How does a small helical protein grip a surface that mixes long, positively charged side chains with small hydroxyl groups and a few aromatic rings? Charged and polar groups must give up water to meet a partner, while nonpolar groups must find a shape that fits. That is the problem at this site on a DNA-binding protein from Campylobacterota, whose sequence here may cover just one domain.

Target sequence: MENAKPINPKKEKDATRLTTSKLAAQLEMKTNELNKKLVLLGYLEKKNKNFYLTQEGKKAGGTTKSTGTRAYVLWDASMLEKLKEPMA

Starting binder, 67 residues: SAELMREADRIFSSIDRRVYRRVRRTVREGGLSRRERRRLREFADDVLNNIFYNLMDVVEDIMEAQQ

Predicted structure:
């Protein structure tokens, strides 16, 4: 009766998409550091206080979601491998 | 769930408004250079972004566990 209950998921990394902060945690970075790296790589752009997905970011594996007034990005888990490479 | 997303939007919007109200008040009181005002606003932006991402982590975890 108590096996495989959804209230105790073992690993969040089983999800195919990750928020930016979950992606940062797996890269052992702070979220702000990852946001800056994603801007430098051209995957995000900062407008005022917010970060928005670029066309290149969408091609790389990002998908925009919204709370209604503010957008955020879910990244395909494959972004982990792309982001472990040193910047050229 | 649409209800959870609306609640998250309400929570963050309240925090965002209160933080920037305090920043604007501090700037209005004077004594800060243009550079110092910019750095204060940038700090507030960064803090609010961290709060938002952590909130969305929780929201996404809850939605996934309920699906």
């Amino acid at each position: 009766m108590e096996n495989a209950k959804p209230i105790n998921p073992k690993k969040e990394k089983d999800a195919t998409r990750l928020t930016t902060s979950k992606l940062a945690a797996q890269l052992e970075m702070k979220t702000n550091e990852l946001n800056k790296k994603l801007v430098l790589l051209g995957y995000l752009e900062k407008k005022n206080k917010n970060f928005y997905l670029t066309q290149e970011g969408k091609k790389a594996g990002g998908t925009t979601k919204s709370t209604g007034t503010r957008a955020y990005v879910l990244w395909d888990a494959s972004m982990l491998e792309k982001l472990k490479e040193p910047m050229a | 769930s649409a209800e959870l997303m609306r609640e998250a939007d309400r929570i963050f919007s309240s925090i965002d408004r209160r933080v920037y109200r305090r920043v604007r008040r501090t700037v209005r009181e004077g004594g800060l250079s243009r550079r110092e005002r910019r750095r204060l606003r940038e700090f507030a932006d960064d803090v609010l972004n961290n709060i938002f991402y952590n909130l969305m982590d929780v929201v996404e975890d809850i939605m996934e566990a309920q699906q």

All the structures and binding effects that follow come from computation, and none has been measured. Each round makes changes to the reference, the best binder so far.

At the start, the binder's first helix lies against target Lys49 and the loop bearing Thr67, Thr69 and Arg70. Its second helix reaches across those lysine and arginine residues to target Tyr72, Thr31 and Lys22.

Q: What does Y53N + N54D do in the binder's second helix?

A: Computed binding goes up, and this becomes the reference. Asn53 still rests against target Thr31 but lacks the tyrosine's hydrogen bond to target Asn35. Position 54 only grazes target Ser21 either way, while binder Asp57 trades a hydrogen bond to that serine for a salt bridge with target Lys22. Less bulk or added negative charge may help, but the two changes cannot be separated.

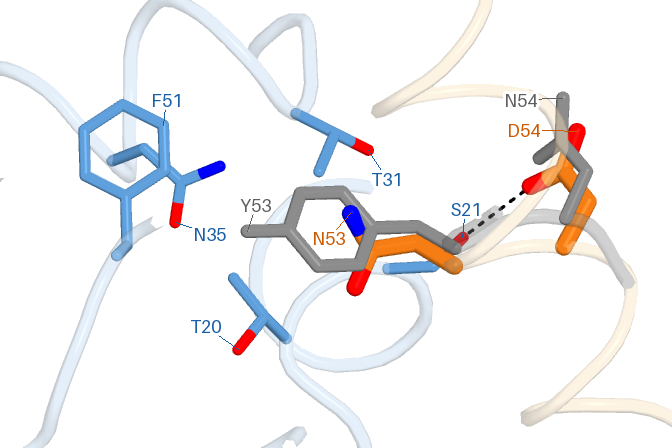
Y53N + N54D near target Ser21, Thr31 and Asn35, with old side chains gray, new ones orange and target residues blue. The close-ups each come from a single predicted structure, whose polar contacts are dashed; the discussion ignores those that don't recur across predictions.

Q: How does D9L + Y20V fare in the first helix?

A: Computed binding goes down sharply. Asp9 hydrogen-bonds to target Thr67 and Thr69, whereas leucine can only lean on Thr67. Val20 scarcely reaches target Lys49, which the tyrosine lies against. Binder Phe52 and Met56 also slip off Thr67, suggesting that the loop is less firmly held.

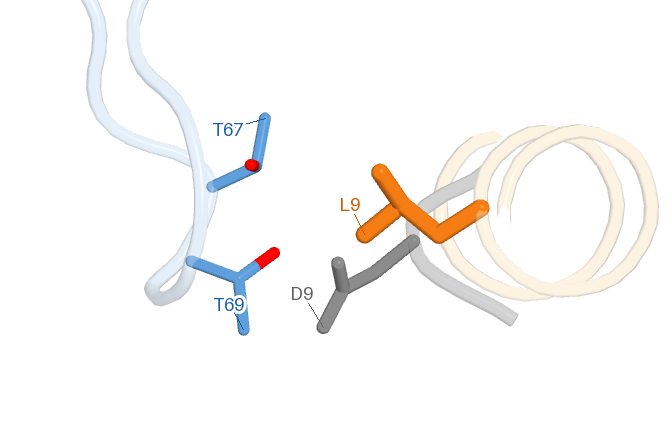
D9L beside target Thr67 and Thr69.

Q: What comes of D9N + F12M + N49D + F52Q?

A: There is a large drop in computed binding, and no reliable bound arrangement emerges. In the reference, all four positions touch target Thr67, Thr69 or Arg70, and Phe52 also covers target Ala71 and Tyr72. Removing two rings and a charge from one patch probably dismantles it, though no single change can be blamed.

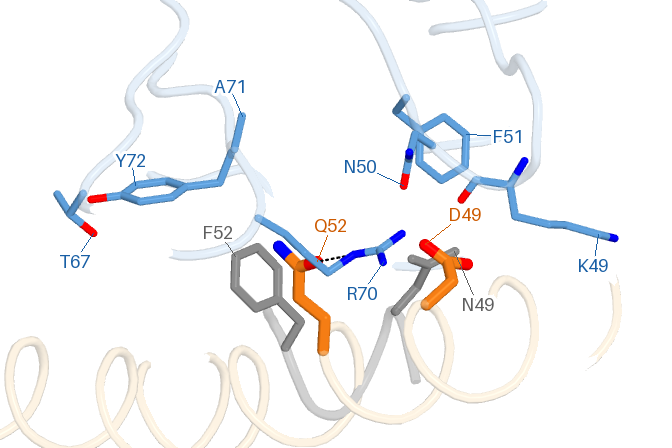
F52Q and N49D near target Lys49, Phe51, Arg70 and Tyr72.

Q: Where does D16S + D45E + N53D + Q66M lead?

A: Computed binding goes down. Ser16 cannot keep the aspartate's salt bridge to target Lys49, although the longer Glu45 now lies against that lysine. Asp53 stays on target Thr31, and position 66 makes no lasting contact. The missing salt bridge and the new charge at 53 are both plausible causes.

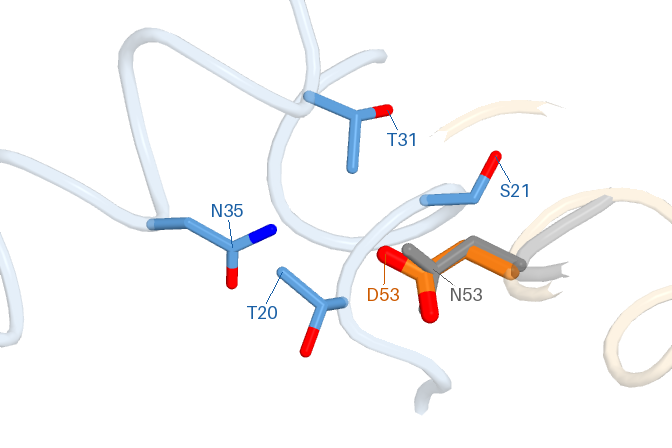
N53D near target Thr20, Ser21, Thr31 and Asn35.

Q: What is the effect of M5S + D9N?

A: Computed binding goes down steeply. Ser5 hardly reaches target Thr67, where methionine fits against it. Asn9 keeps the hydrogen bond to target Thr69 but loses the one to Thr67. A carboxylate accepts hydrogen bonds through both oxygens, so it may suit these paired hydroxyls better than an amide, though losing the methionine could matter too.

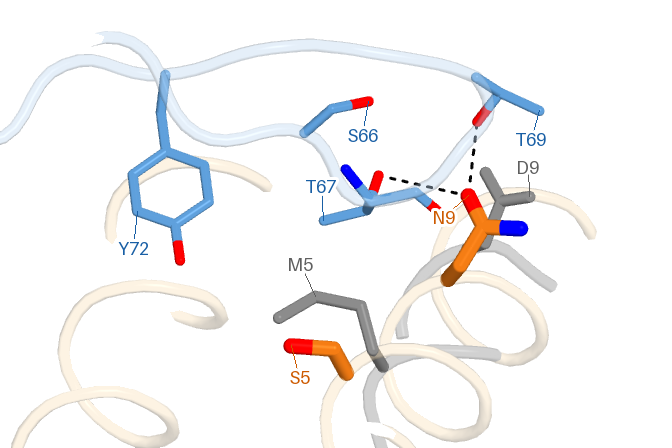
D9N and M5S near target Thr67, Thr69 and Tyr72.

Q: What happens with D57S?

A: Up goes computed binding, and the change joins the reference. Serine gives up the salt bridge to target Lys22, yet keeps the hydrogen bond to target Thr19 and nestles against both. Elsewhere, binder Asp16 pairs with target Arg70 as binder Asn49 lets go of it. A small hydroxyl may make the Thr19 bond at a lower cost in shed water than a carboxylate does.

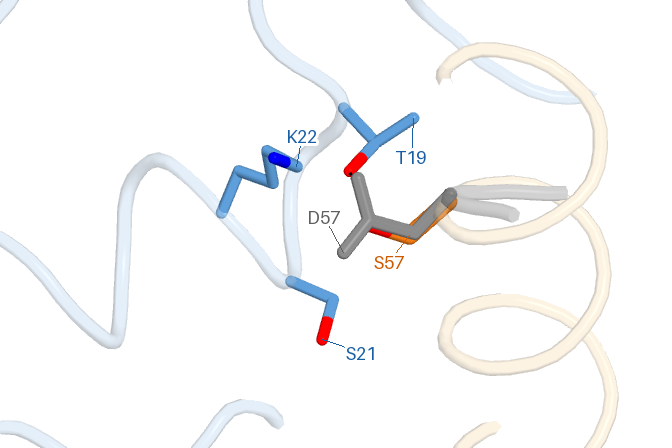
D57S beside target Thr19, Ser21 and Lys22.

Q: How does the binder respond to F52R?

A: Computed binding goes down a long way, leaving no dependable model of the complex. Phe52 sits among target Thr67, Arg70, Ala71 and Tyr72. Arginine replaces its nonpolar ring with a positive charge next to Arg70, likely a poor match. As the only change, it shows how much the prediction depends on this position.

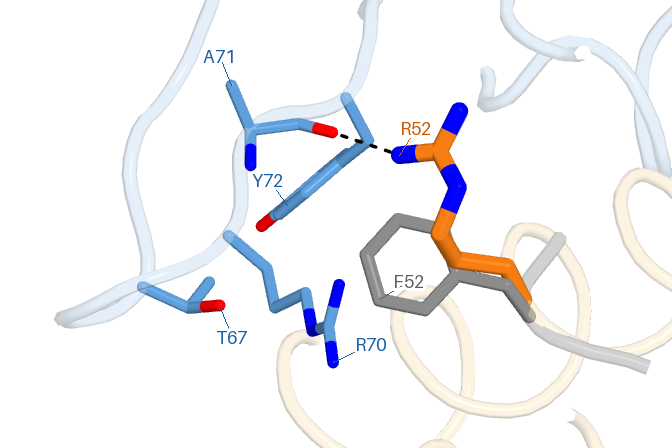
F52R among target Thr67, Arg70, Ala71 and Tyr72.

Q: What does Y20W + D45S + F52R + E60K bring?

A: Again computed binding falls heavily, with no trustworthy placement of the binder. In the reference, Tyr20 and Asp45 flank target Lys49, while Glu60 forms a salt bridge with target Lys65 and a hydrogen bond with target Tyr72. Lys60 would face a like charge, but F52R alone is damaging enough to obscure the other changes.

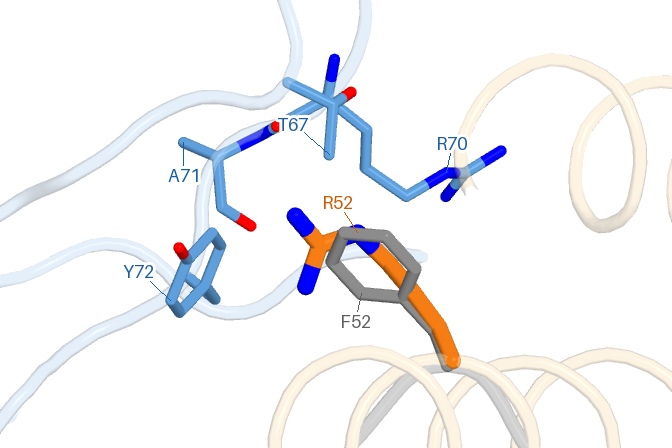
F52R overlaid on the reference's pose, near target Thr67, Arg70, Ala71 and Tyr72.

Q: What follows from D16G + D45M?

A: This pair sends computed binding down. Gly16 forfeits salt bridges to target Lys49 and Arg70, and glycine tends to loosen helices. Met45 still touches Lys49 but offers no countercharge, and binder Tyr20 loses contact with it. Removing two acids near these basic residues probably contributes.

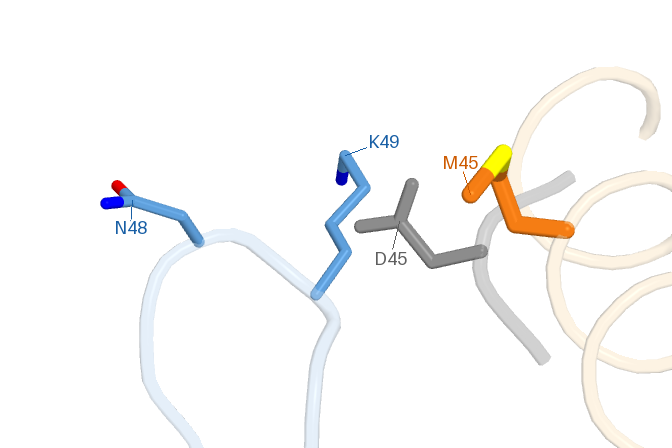
D45M beside target Asn48 and Lys49.

Q: How does E7I + V47A + N49E + N50V turn out?

A: Computed binding goes up, and all four changes enter the reference. Binder Glu49 stays against target Phe51 and forms a salt bridge with target Arg70, which binder Asp16 releases. Val50 settles on target Thr31, which the asparagine only brushes. Positions 7 and 47 make no lasting contact, so the new charge pair and nonpolar fit are the likelier, though unproven, explanation.

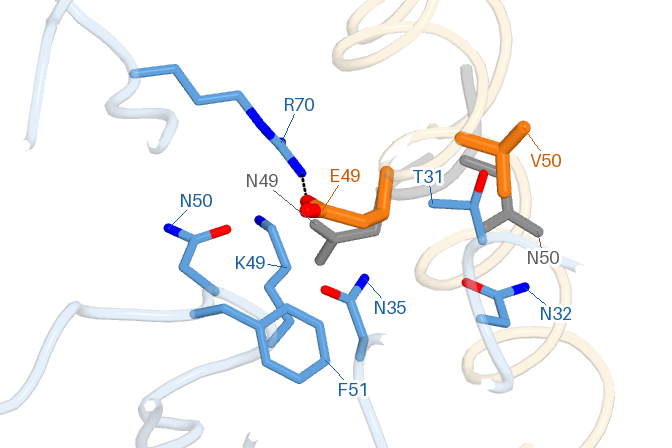
N49E and N50V near target Thr31, Asn32, Phe51 and Arg70.

Q: What does V50N + N53D do?

A: Computed binding goes down by a wide margin. Asn50 loses the valine's fit against target Thr31, and binder Phe52 leaves target Ala71. Asp53, replacing a barely engaged asparagine, gains hydrogen bonds to target Thr20 and Ser21. These may not repay the cost of stripping water from its charge, so extra hydrogen bonds are no guarantee.

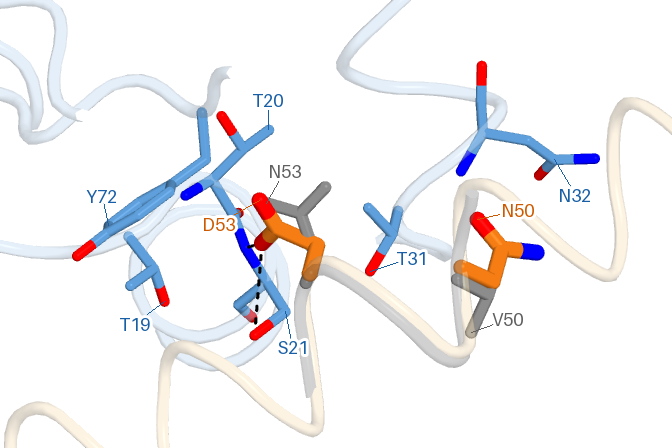
N53D and V50N near target Thr20, Ser21, Thr31 and Asn32.

Q: What about M63L?

A: Computed binding holds about level, and the reference stays. Both nonpolar side chains merely skim target Lys65 at the edge of the interface.

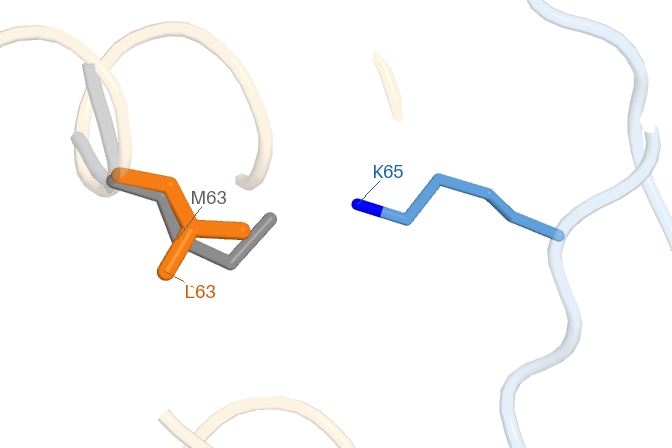
M63L near target Lys65.

Q: What results from G30Y + F43M + E49N + S57D?

A: Computed binding goes down substantially. Positions 30 and 43 have no lasting target contact, though they could affect the fold. Binder Asn49 trades the salt bridge with target Arg70 for hydrogen bonds to it and to the backbone of target Lys49. Asp57 regains its salt bridge with target Lys22, and binder Val50 leaves target Thr31. Undoing D57S and N49E plausibly accounts for some of the loss.

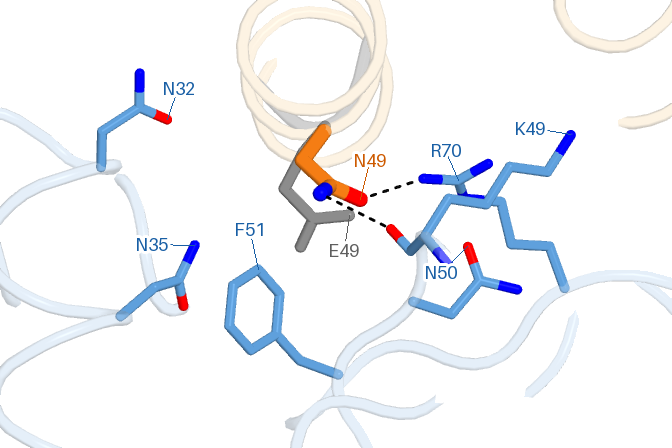
E49N near target Lys49, Phe51 and Arg70.

Q: How does A2S play out?

A: Computed binding is essentially unchanged, so the change is not kept. Neither residue engages the target. Binder Val50 loses its contact with target Thr31 here too, a caution against reading much into that contact alone.

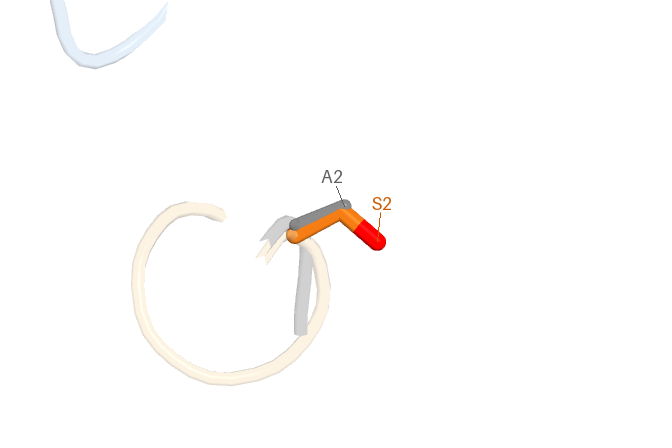
A2S, with no target residue close enough to draw.

Q: What happens with V50Y?

A: Down goes computed binding. Tyrosine touches target Thr31 as valine does, and binder Glu49 and Asn53 even gain contacts with target Asn35 and Thr31, respectively. The contacts do not explain the loss; perhaps the ring is too bulky here.

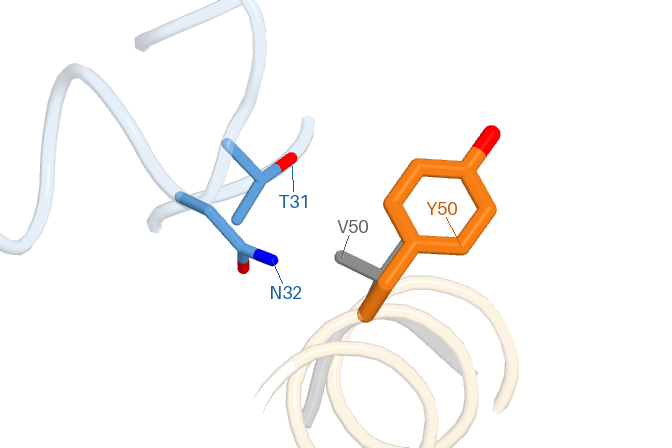
V50Y beside target Thr31 and Asn32.

Q: What does I11L do?

A: Computed binding stays much the same, and so does the reference. One nonpolar side chain replaces a similar one, and neither holds a contact with the target.

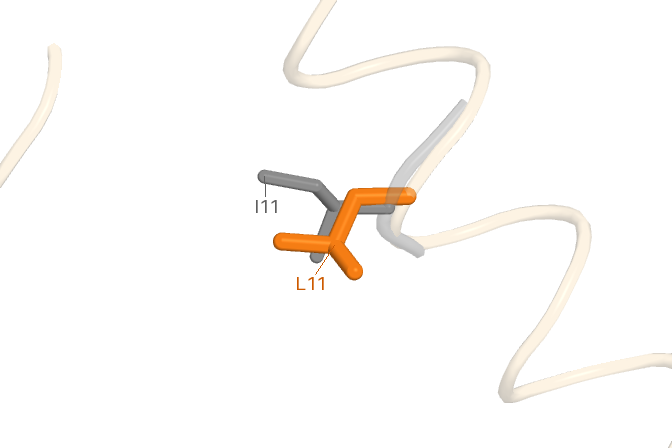
I11L, with no target residue near enough to show.

The best design overall is the reference from round 10, carrying E7I + V47A + N49E + N50V + Y53N + N54D + D57S. Its computed binding is far above the starting binder's, and its interface is predicted with confidence.

Final binder: SAELMRIADRIFSSIDRRVYRRVRRTVREGGLSRRERRRLREFADDALEVIFNDLMSVVEDIMEAQQ

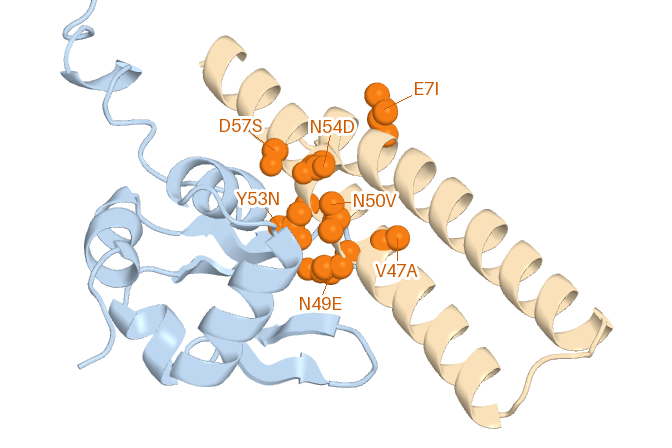
The whole final complex, with the target pale blue, the binder pale orange and side chains that differ from the start as orange spheres.

For this target, the predictions favor a nonpolar center with well-placed acids around it. Binder Phe52 supplies a ring against target Thr67, Arg70, Ala71 and Tyr72, supported by binder Met5, Phe12 and Met56. Binder Asp9 holds target Thr67 and Thr69, and binder Tyr20 and Asp45 flank target Lys49. Binder Glu49, Glu60 and Asp61 pair with target Arg70, Lys65 and Lys22, respectively. Most of these roles are inferred from contacts or grouped changes.

Near target Thr19, Ser21 and Thr31, the predictions prefer modest, mostly uncharged binder side chains: serine at 57, valine at 50 and asparagine at 53, with Asp54 hydrogen-bonding to Ser21. They argue most directly against arginine at 52, tyrosine at 50 and aspartate at 57. With less certainty, they also discourage aspartate at 53 and removing the acids at 9 and 16.